# Minibinder design review: DUF3240 domain-containing protein

The target is a DUF3240 domain-containing protein from Methylobacillus.

Target sequence: MSHTLIQLVVADRLEEAVIDWLLHYPQPLVFETGEVRQYGQPLHSLKEKVAGCRQQVLFTLELPSGQVDDLRSGLYQHFSTELVRFRAMKLE

Starting binder: MARAENVIFEEPWQESPDGTAEYRLSGVRDEDGSIRYILKVRYRSRRTGERRVHYAQFEAGPGDTIEDYERLAEELADRVVDLLDEEDRRRR

Here is the predicted structure of the unmutated complex.
Amino acid sequence: MSHTLIQLVVADRLEEAVIDWLLHYPQPLVFETGEVRQYGQPLHSLKEKVAGCRQQVLFTLELPSGQVDDLRSGLYQHFSTELVRFRAMKLE
Amino acid sequence: MARAENVIFEEPWQESPDGTAEYRLSGVRDEDGSIRYILKVRYRSRRTGERRVHYAQFEAGPGDTIEDYERLAEELADRVVDLLDEEDRRRR
Repeated sequence: MSHTLIQLVVADRLEEAVIDWLLHYPQPLVFETGEVRQYGQPLHSLKEKVAGCRQQVLFTLELPSGQVDDLRSGLYQHFSTELVRFRAMKLE
Repeated sequence: MARAENVIFEEPWQESPDGTAEYRLSGVRDEDGSIRYILKVRYRSRRTGERRVHYAQFEAGPGDTIEDYERLAEELADRVVDLLDEEDRRRR
């Protein structure tokens, strides 16, 4: 059975909502969170311009590869793709 | 949509008995039929003044009732604040 590493890059203000959604998923998920700073994009708010970056939250979890599409589809029924970015990497 | 059907209930935010925190209990049914309870506690750190959120989850045992976990959530809300403030003090 193959597994896939999932990363969610989440707007800072949505961290709690995404944690809550993951915890209410119809199977128990184990995930990690960490603060990250995003560089290279144009920054618009004064706070971001002073910091020189965009503050975001990285979620990391592993899932059997066959379950990834359901998670992604369910996630995007609740969150916009602009605010929660989904990355998947199949593991061997 | 499909994931929301597994949520059995979500209680409103409630004040902890000593008033130092707010807590919220919810319940979910997993795909294997088992039930999990999710406790969310939000409070303000005495050391830093920052708002903090703590999460806990419990798998329901045979014969457990929702009332059992409502009682547990009430008891834990105050203890979580005390425990985490104790940890903050030791990390100075």

Every structure and every reported effect here is a computed prediction, not a measurement.

## The binder's sheet and the target helix

Trial 1 changes the binder's I to V at position 38 and Y to W at position 55, and predicted affinity falls sharply. In the starting design, which is the baseline, I38 on strand 3 rests against target L23 and H24, and Y55 on strand 4 against target I19 and L23. The variant cannot be placed reliably, and the two edits' effects cannot be separated.

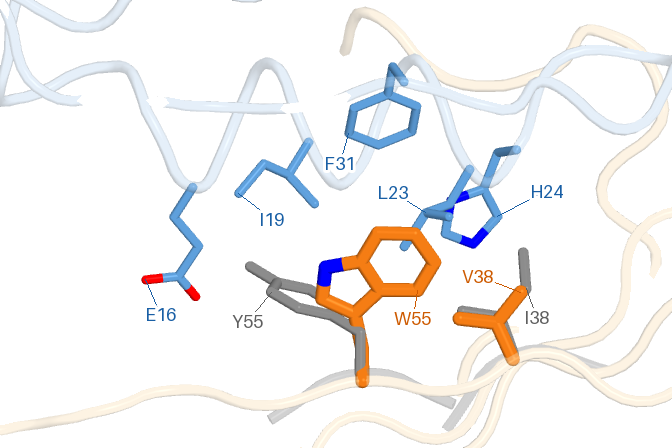
Y to W at position 55 and I to V at position 38, overlaid on the baseline pose, with old side chains gray, new ones orange and target residues, including I19, L23 and H24, blue. These views use one predicted model apiece and draw its polar contacts as dashes; the text counts only contacts that most of the models share.

Trial 2, E to Y at position 10 and R to F at position 36, is predicted to weaken binding greatly. Binder E10 on strand 1 lies near the like charge of target D20, while R36 on strand 3 hydrogen bonds to the backbone of target L23 and Y25. No dependable pose emerges, but phenylalanine's inability to make those bonds is a plausible cause.

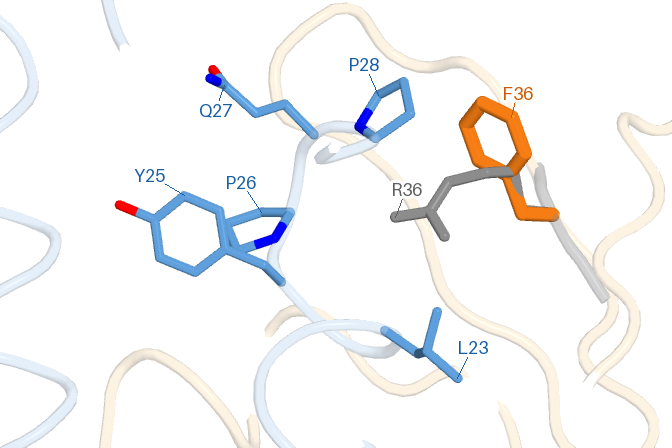
R to F at position 36, overlaid beside target L23, Y25 and P28.

Trial 3 pairs M to Q at position 1 with I to V at position 38, and the design is far less likely to bind, by the model. Binder M1 has a backbone hydrogen bond to target Q77; the variant's contacts are uncertain. The valine recurs from trial 1, suggesting that a shorter side chain covers target L23 and H24 poorly.

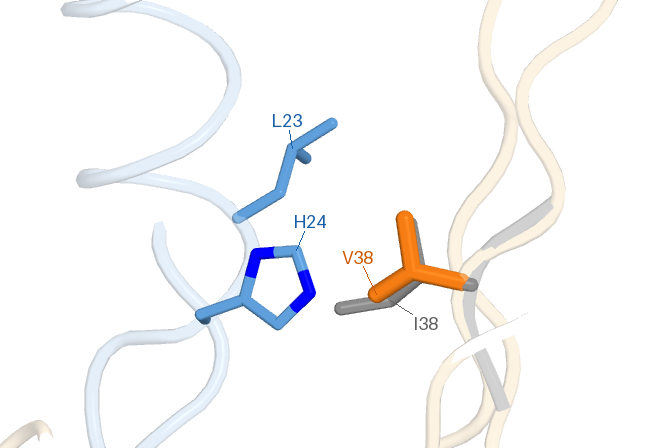
I to V at position 38, overlaid beside target L23 and H24.

## The binder's loops and strand 4

Trial 4 makes D to N at position 30 and E to R at position 31. Predicted affinity rises sharply, and both edits enter the baseline. On strand 2, N30 touches target P28 where D30 touched target P26. In the following loop, R31 keeps the backbone-to-backbone bond with target P26, lies against target Y25 and adds hydrogen bonds to target Y25 and Q27. Elsewhere, binder Y55 gains a hydrogen bond to target D20, and binder S26 loses its packing against target H24. Arginine's reach and hydrogen bond donors probably suit this target loop, though removing two negative charges may also help.

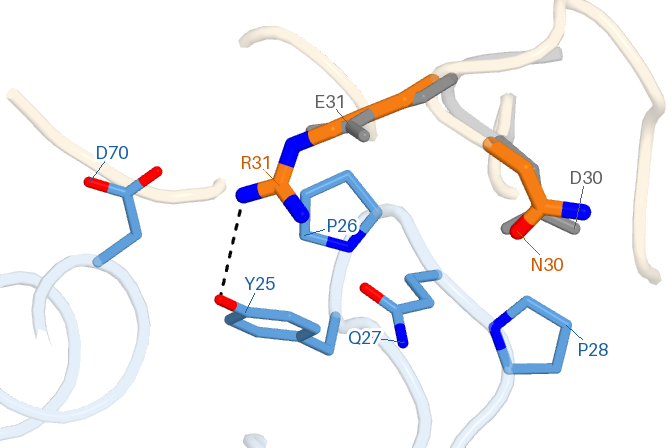
D to N at position 30 and E to R at position 31, with target Y25 through P28.

Trial 5 combines M to H at position 1, R to N at position 3, R to K at position 51 and Y to R at position 55. Modelled binding is much weaker, with no trustworthy pose. In the baseline, R51 on strand 4 forms a salt bridge with target E16, and binder Y55 covers target I19, D20 and L23. Replacing that ring with a charge beside two hydrophobic residues may be costly.

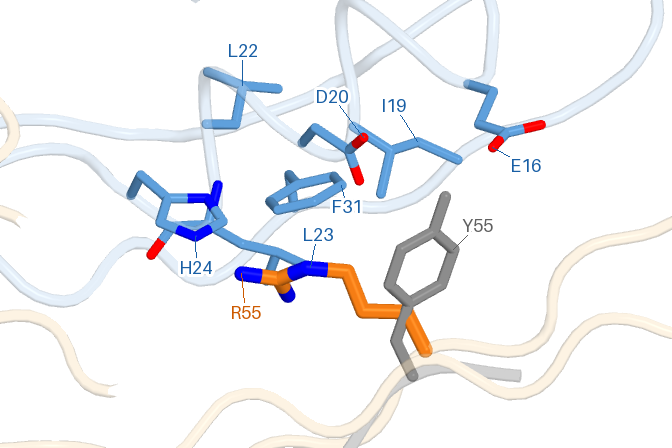
Y to R at position 55, overlaid beside target I19, D20 and L23.

Trial 6 changes R to H at position 3, V to L at position 28, R to Y at position 31 and R to W at position 51. Predicted affinity falls. Binder H3 gains contacts around target W21, and L28, like the valine, meets target H24. However, binder Y31 lacks the hydrogen bonds to target Y25 and Q27, and W51 gives up the salt bridge to target E16. These polar losses seem to outweigh the added packing.

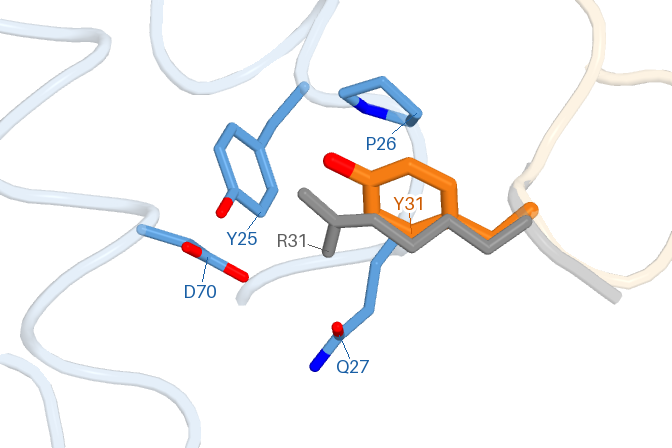
R to Y at position 31, with target Y25, P26 and Q27.

Trial 7 makes R to L at position 3, E to A at position 10, Q to R at position 14 and E to T at position 15. Predicted affinity is essentially unchanged, and the baseline stays. Binder R3 only grazes target W21, and none of the other residues, old or new, holds a lasting contact.

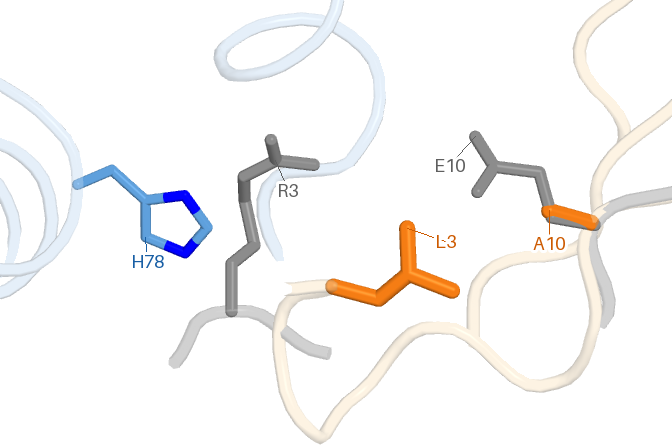
R to L at position 3 and E to A at position 10, with the old binder overlaid on the new pose and target H78 drawn.

## The sheet opposite target E16 to H24

Trial 8 repeats I to V at position 38 and Y to W at position 55, and is again predicted to weaken binding greatly. The variant has no reliable placement, so the loop contacts from trial 4 apparently cannot offset this pair of changes around target L23.

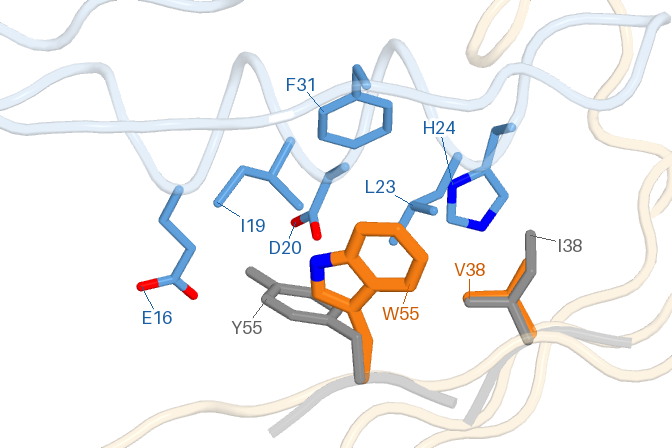
I to V at position 38 and Y to W at position 55, overlaid beside target I19, D20, L23 and H24.

Trial 9 joins Y to W at position 55 with L to N at position 83. Binding becomes far less likely, by the model, and the pose is unresolved. Binder L83 sits in the helix without steady target contact. A polar residue there might disturb the binder's fold, so the tryptophan cannot be singled out.

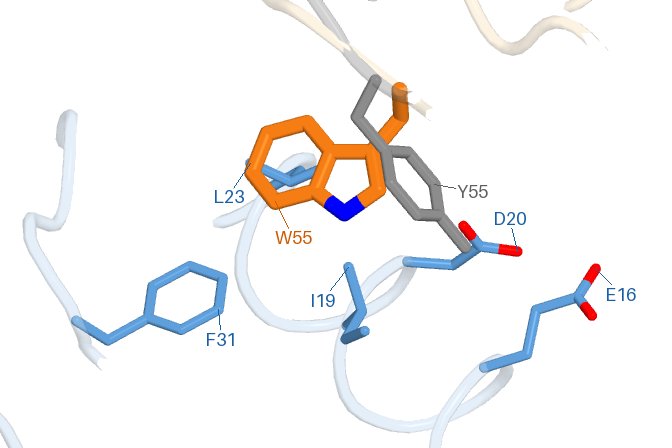
Y to W at position 55, overlaid beside target I19, D20 and L23.

Trial 10 brings R to K at position 3, E to Y at position 10, R to M at position 31 and K to E at position 40. Predicted affinity drops steeply. On strand 3, K40 forms salt bridges with target E16 and D20, whereas E40 sets a like charge beside target D20. Binder M31 also loses the bonds to target Y25 and Q27. New contacts from binder Y10 to target D20 and H24 evidently do not compensate.

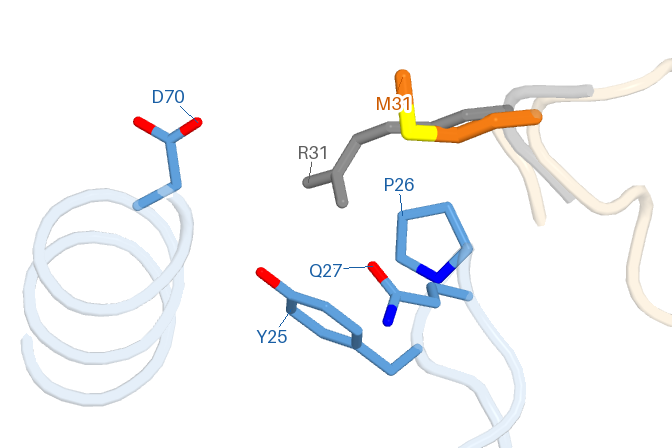
R to M at position 31, with target Y25, P26 and Q27.

Trial 11 makes R to K at position 3, N to S at position 30, K to R at position 40 and E to D at position 59. Binding is predicted to weaken markedly. Binder R40 pairs with target D20 but not E16, binder S30 only brushes the target loop, and binder Y55 loses its bond to target D20. Positive charge alone may not be enough at position 40.

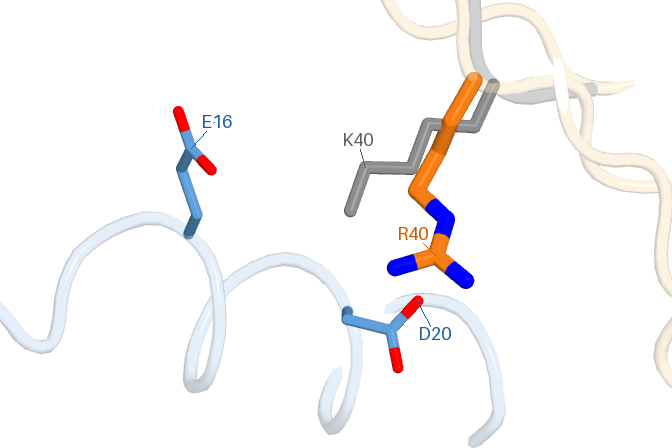
K to R at position 40, with target E16 and D20.

## The N-terminal loop and the sheet

Trial 12, N to H at position 6 and E to L at position 10, is predicted to strengthen binding and becomes the baseline. In the binder's N-terminal loop, H6 still lies against target P26 but lacks asparagine's bond to the backbone of target H24. Neither residue at position 10 holds a steady contact. The contacts do not explain the gain, though shedding a negative charge near an acidic target helix could contribute.

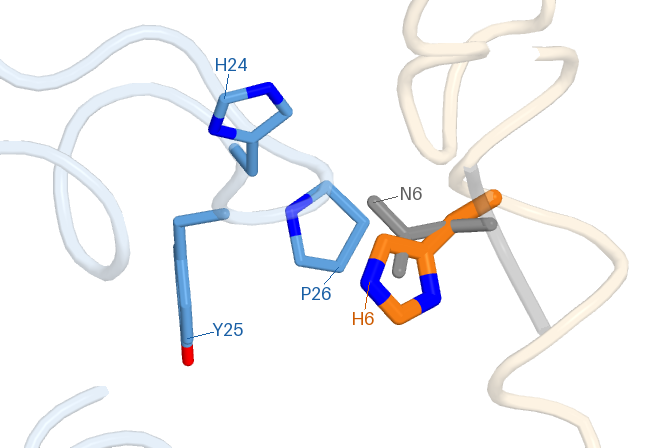
N to H at position 6, with target H24, Y25 and P26.

Trial 13 combines Y to W at position 55 with Q to V at position 57, and predicted affinity falls sharply. Both original strand 4 residues touch target L23. Reshaping them together may spoil that fit, but there is no credible pose to confirm it.

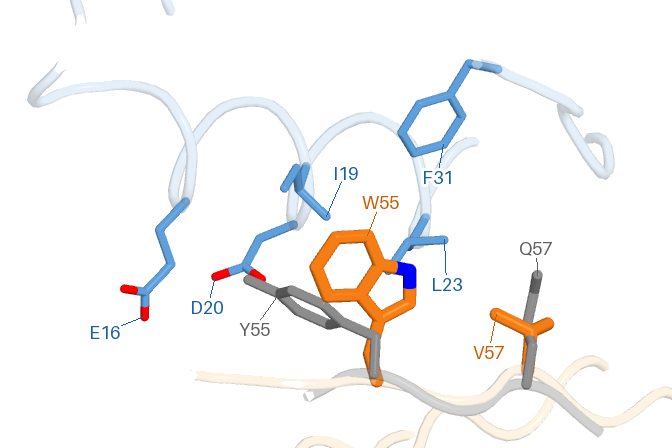
Y to W at position 55 and Q to V at position 57, overlaid beside target I19, D20 and L23.

Trial 14 changes H to I at position 6 and I to Y at position 38. The design is much less likely to bind, by the model, and its placement is uncertain. Tyrosine may be too bulky where isoleucine meets target L23 and H24, although the edit beside target P26 could share responsibility.

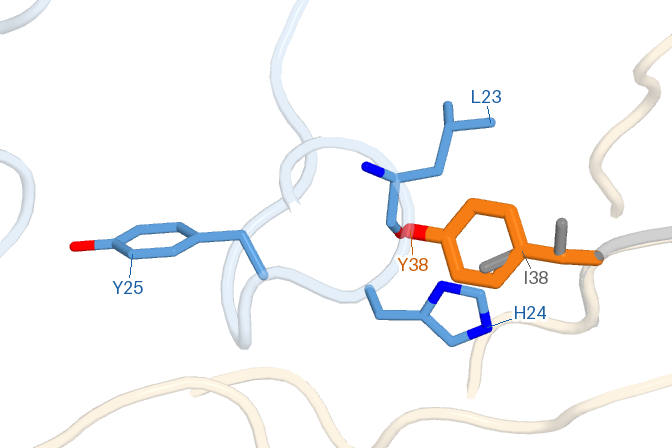
I to Y at position 38, overlaid beside target L23, H24 and Y25.

Trial 15 makes H to Y at position 6, V to P at position 7, R to E at position 29 and K to R at position 40. Computed affinity falls a long way. Binder Y6 and P7 preserve the contacts with target P26 and H24. As in trial 11, however, binder R40 misses target E16 and binder Y55 loses its bond to target D20, which supports a preference for lysine.

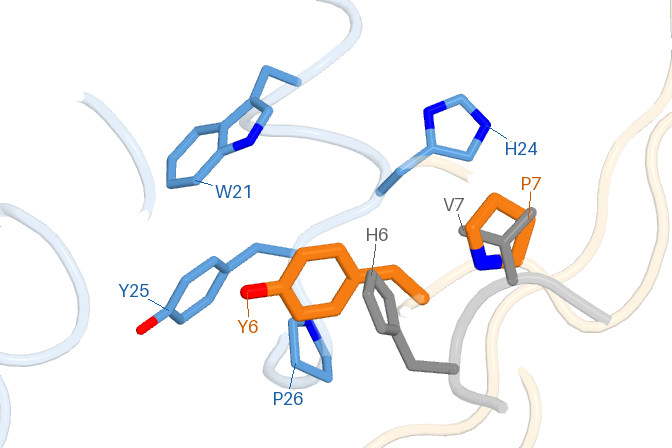
H to Y at position 6 and V to P at position 7, with target W21, H24 and P26.

Trial 16 introduces H to L at position 6, S to E at position 26, R to H at position 31 and R to L at position 51. Predicted binding weakens greatly, leaving no dependable pose. In the baseline, S26 on strand 2 hydrogen bonds to target H24, binder R31 lies along target Y25 and P26, and binder R51 pairs with target E16. Disturbing any of these could matter.

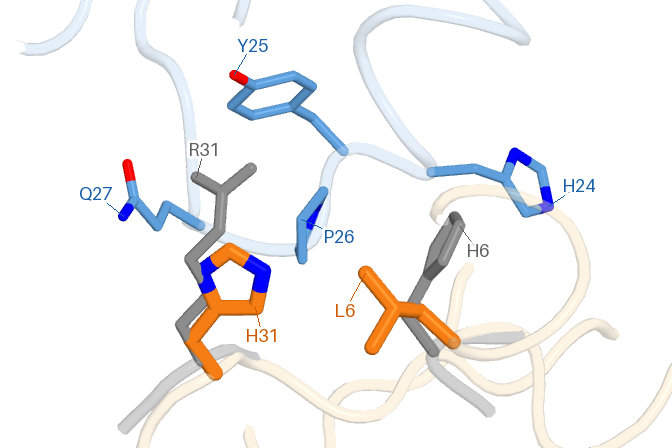
R to H at position 31 and H to L at position 6, with target H24 through Q27.

## Strand 4 and the contacts with the target loop

Trial 17 makes A to P at position 4, P to G at position 17, E to T at position 22 and Y to W at position 55. Predicted affinity rises, and all four edits join the baseline. Binder W55 keeps tyrosine's hydrogen bond to target D20 and extends its packing from target I19 and L23 to E16 and D20. Binder R42 gains a salt bridge with target E16. The larger ring plausibly helps, yet it also appears in four heavy losses. The other three edits make no steady target contact, so the contacts do not show why this combination accommodates it.

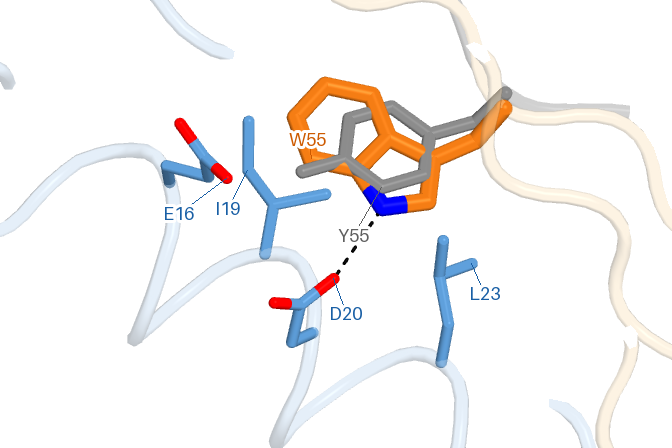
Y to W at position 55, with target E16, I19, D20 and L23.

Trial 18 combines R to A at position 29, N to Y at position 30, R to S at position 36 and Q to W at position 57. Binding is far less likely, by the model, and the new contacts cannot be read. Serine is probably too short to replace arginine's bonds to the target backbone, and tyrosine may crowd target P26 and P28, where binder N30 sits.

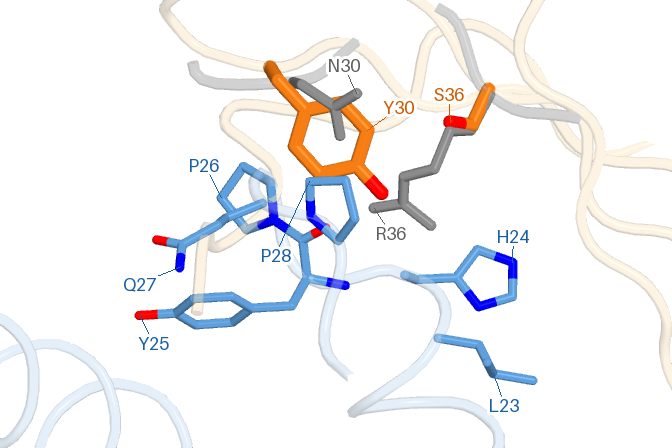
R to S at position 36 and N to Y at position 30, overlaid beside target L23 through P28.

Trial 19 changes R to H at position 31 and R to W at position 36, and predicted affinity falls steeply. Between them, these arginines hydrogen bond to target L23, Y25 and Q27. No reliable pose results, but the rings presumably cannot reproduce that network.

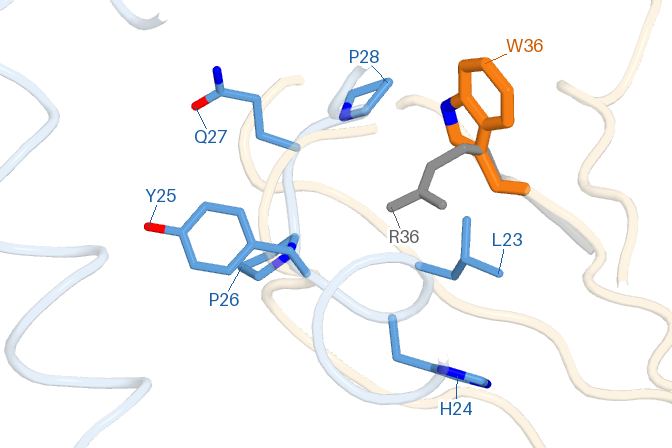
R to W at position 36, overlaid beside target L23 through P28.

## The whole interface

The best design comes from trial 17 and carries the edits of trials 4, 12 and 17. It is predicted to bind far more strongly than the start, with a confidently modelled interface.

Final binder: MARPEHVIFLEPWQESGDGTATYRLSGVRNRDGSIRYILKVRYRSRRTGERRVHWAQFEAGPGDTIEDYERLAEELADRVVDLLDEEDRRRR

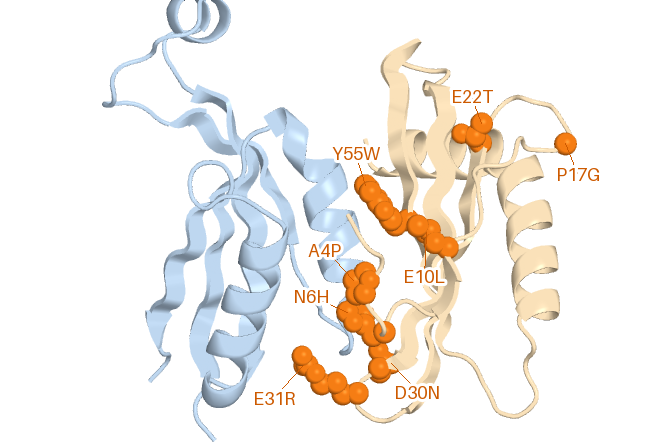
The final complex, with the target pale blue, the binder pale orange and side chains that differ from the start as orange spheres.

At the target's loop, Y25 to P28, the predictions favor long hydrogen bond donors, binder R31 and R36, with a compact, neutral N30 alongside. Binder H6, V7, S26 and V28 surround target H24, and in the final model H6 bonds to that residue's backbone.

Along the target's helix, they favor a medium-sized hydrophobic residue, binder I38, against target L23 and H24, and an aromatic hydrogen bond donor at position 55 over target I19, D20 and L23. Tyrosine serves there, while tryptophan is favored only in the company it has in trial 17. The target's acidic E16 and D20 are best matched by binder K40, supported by R42.

The predictions argue against shrinking or enlarging binder I38, replacing R31 or R36, and putting glutamate or even arginine at position 40. Because every trial combines edits, each of these preferences remains an inference.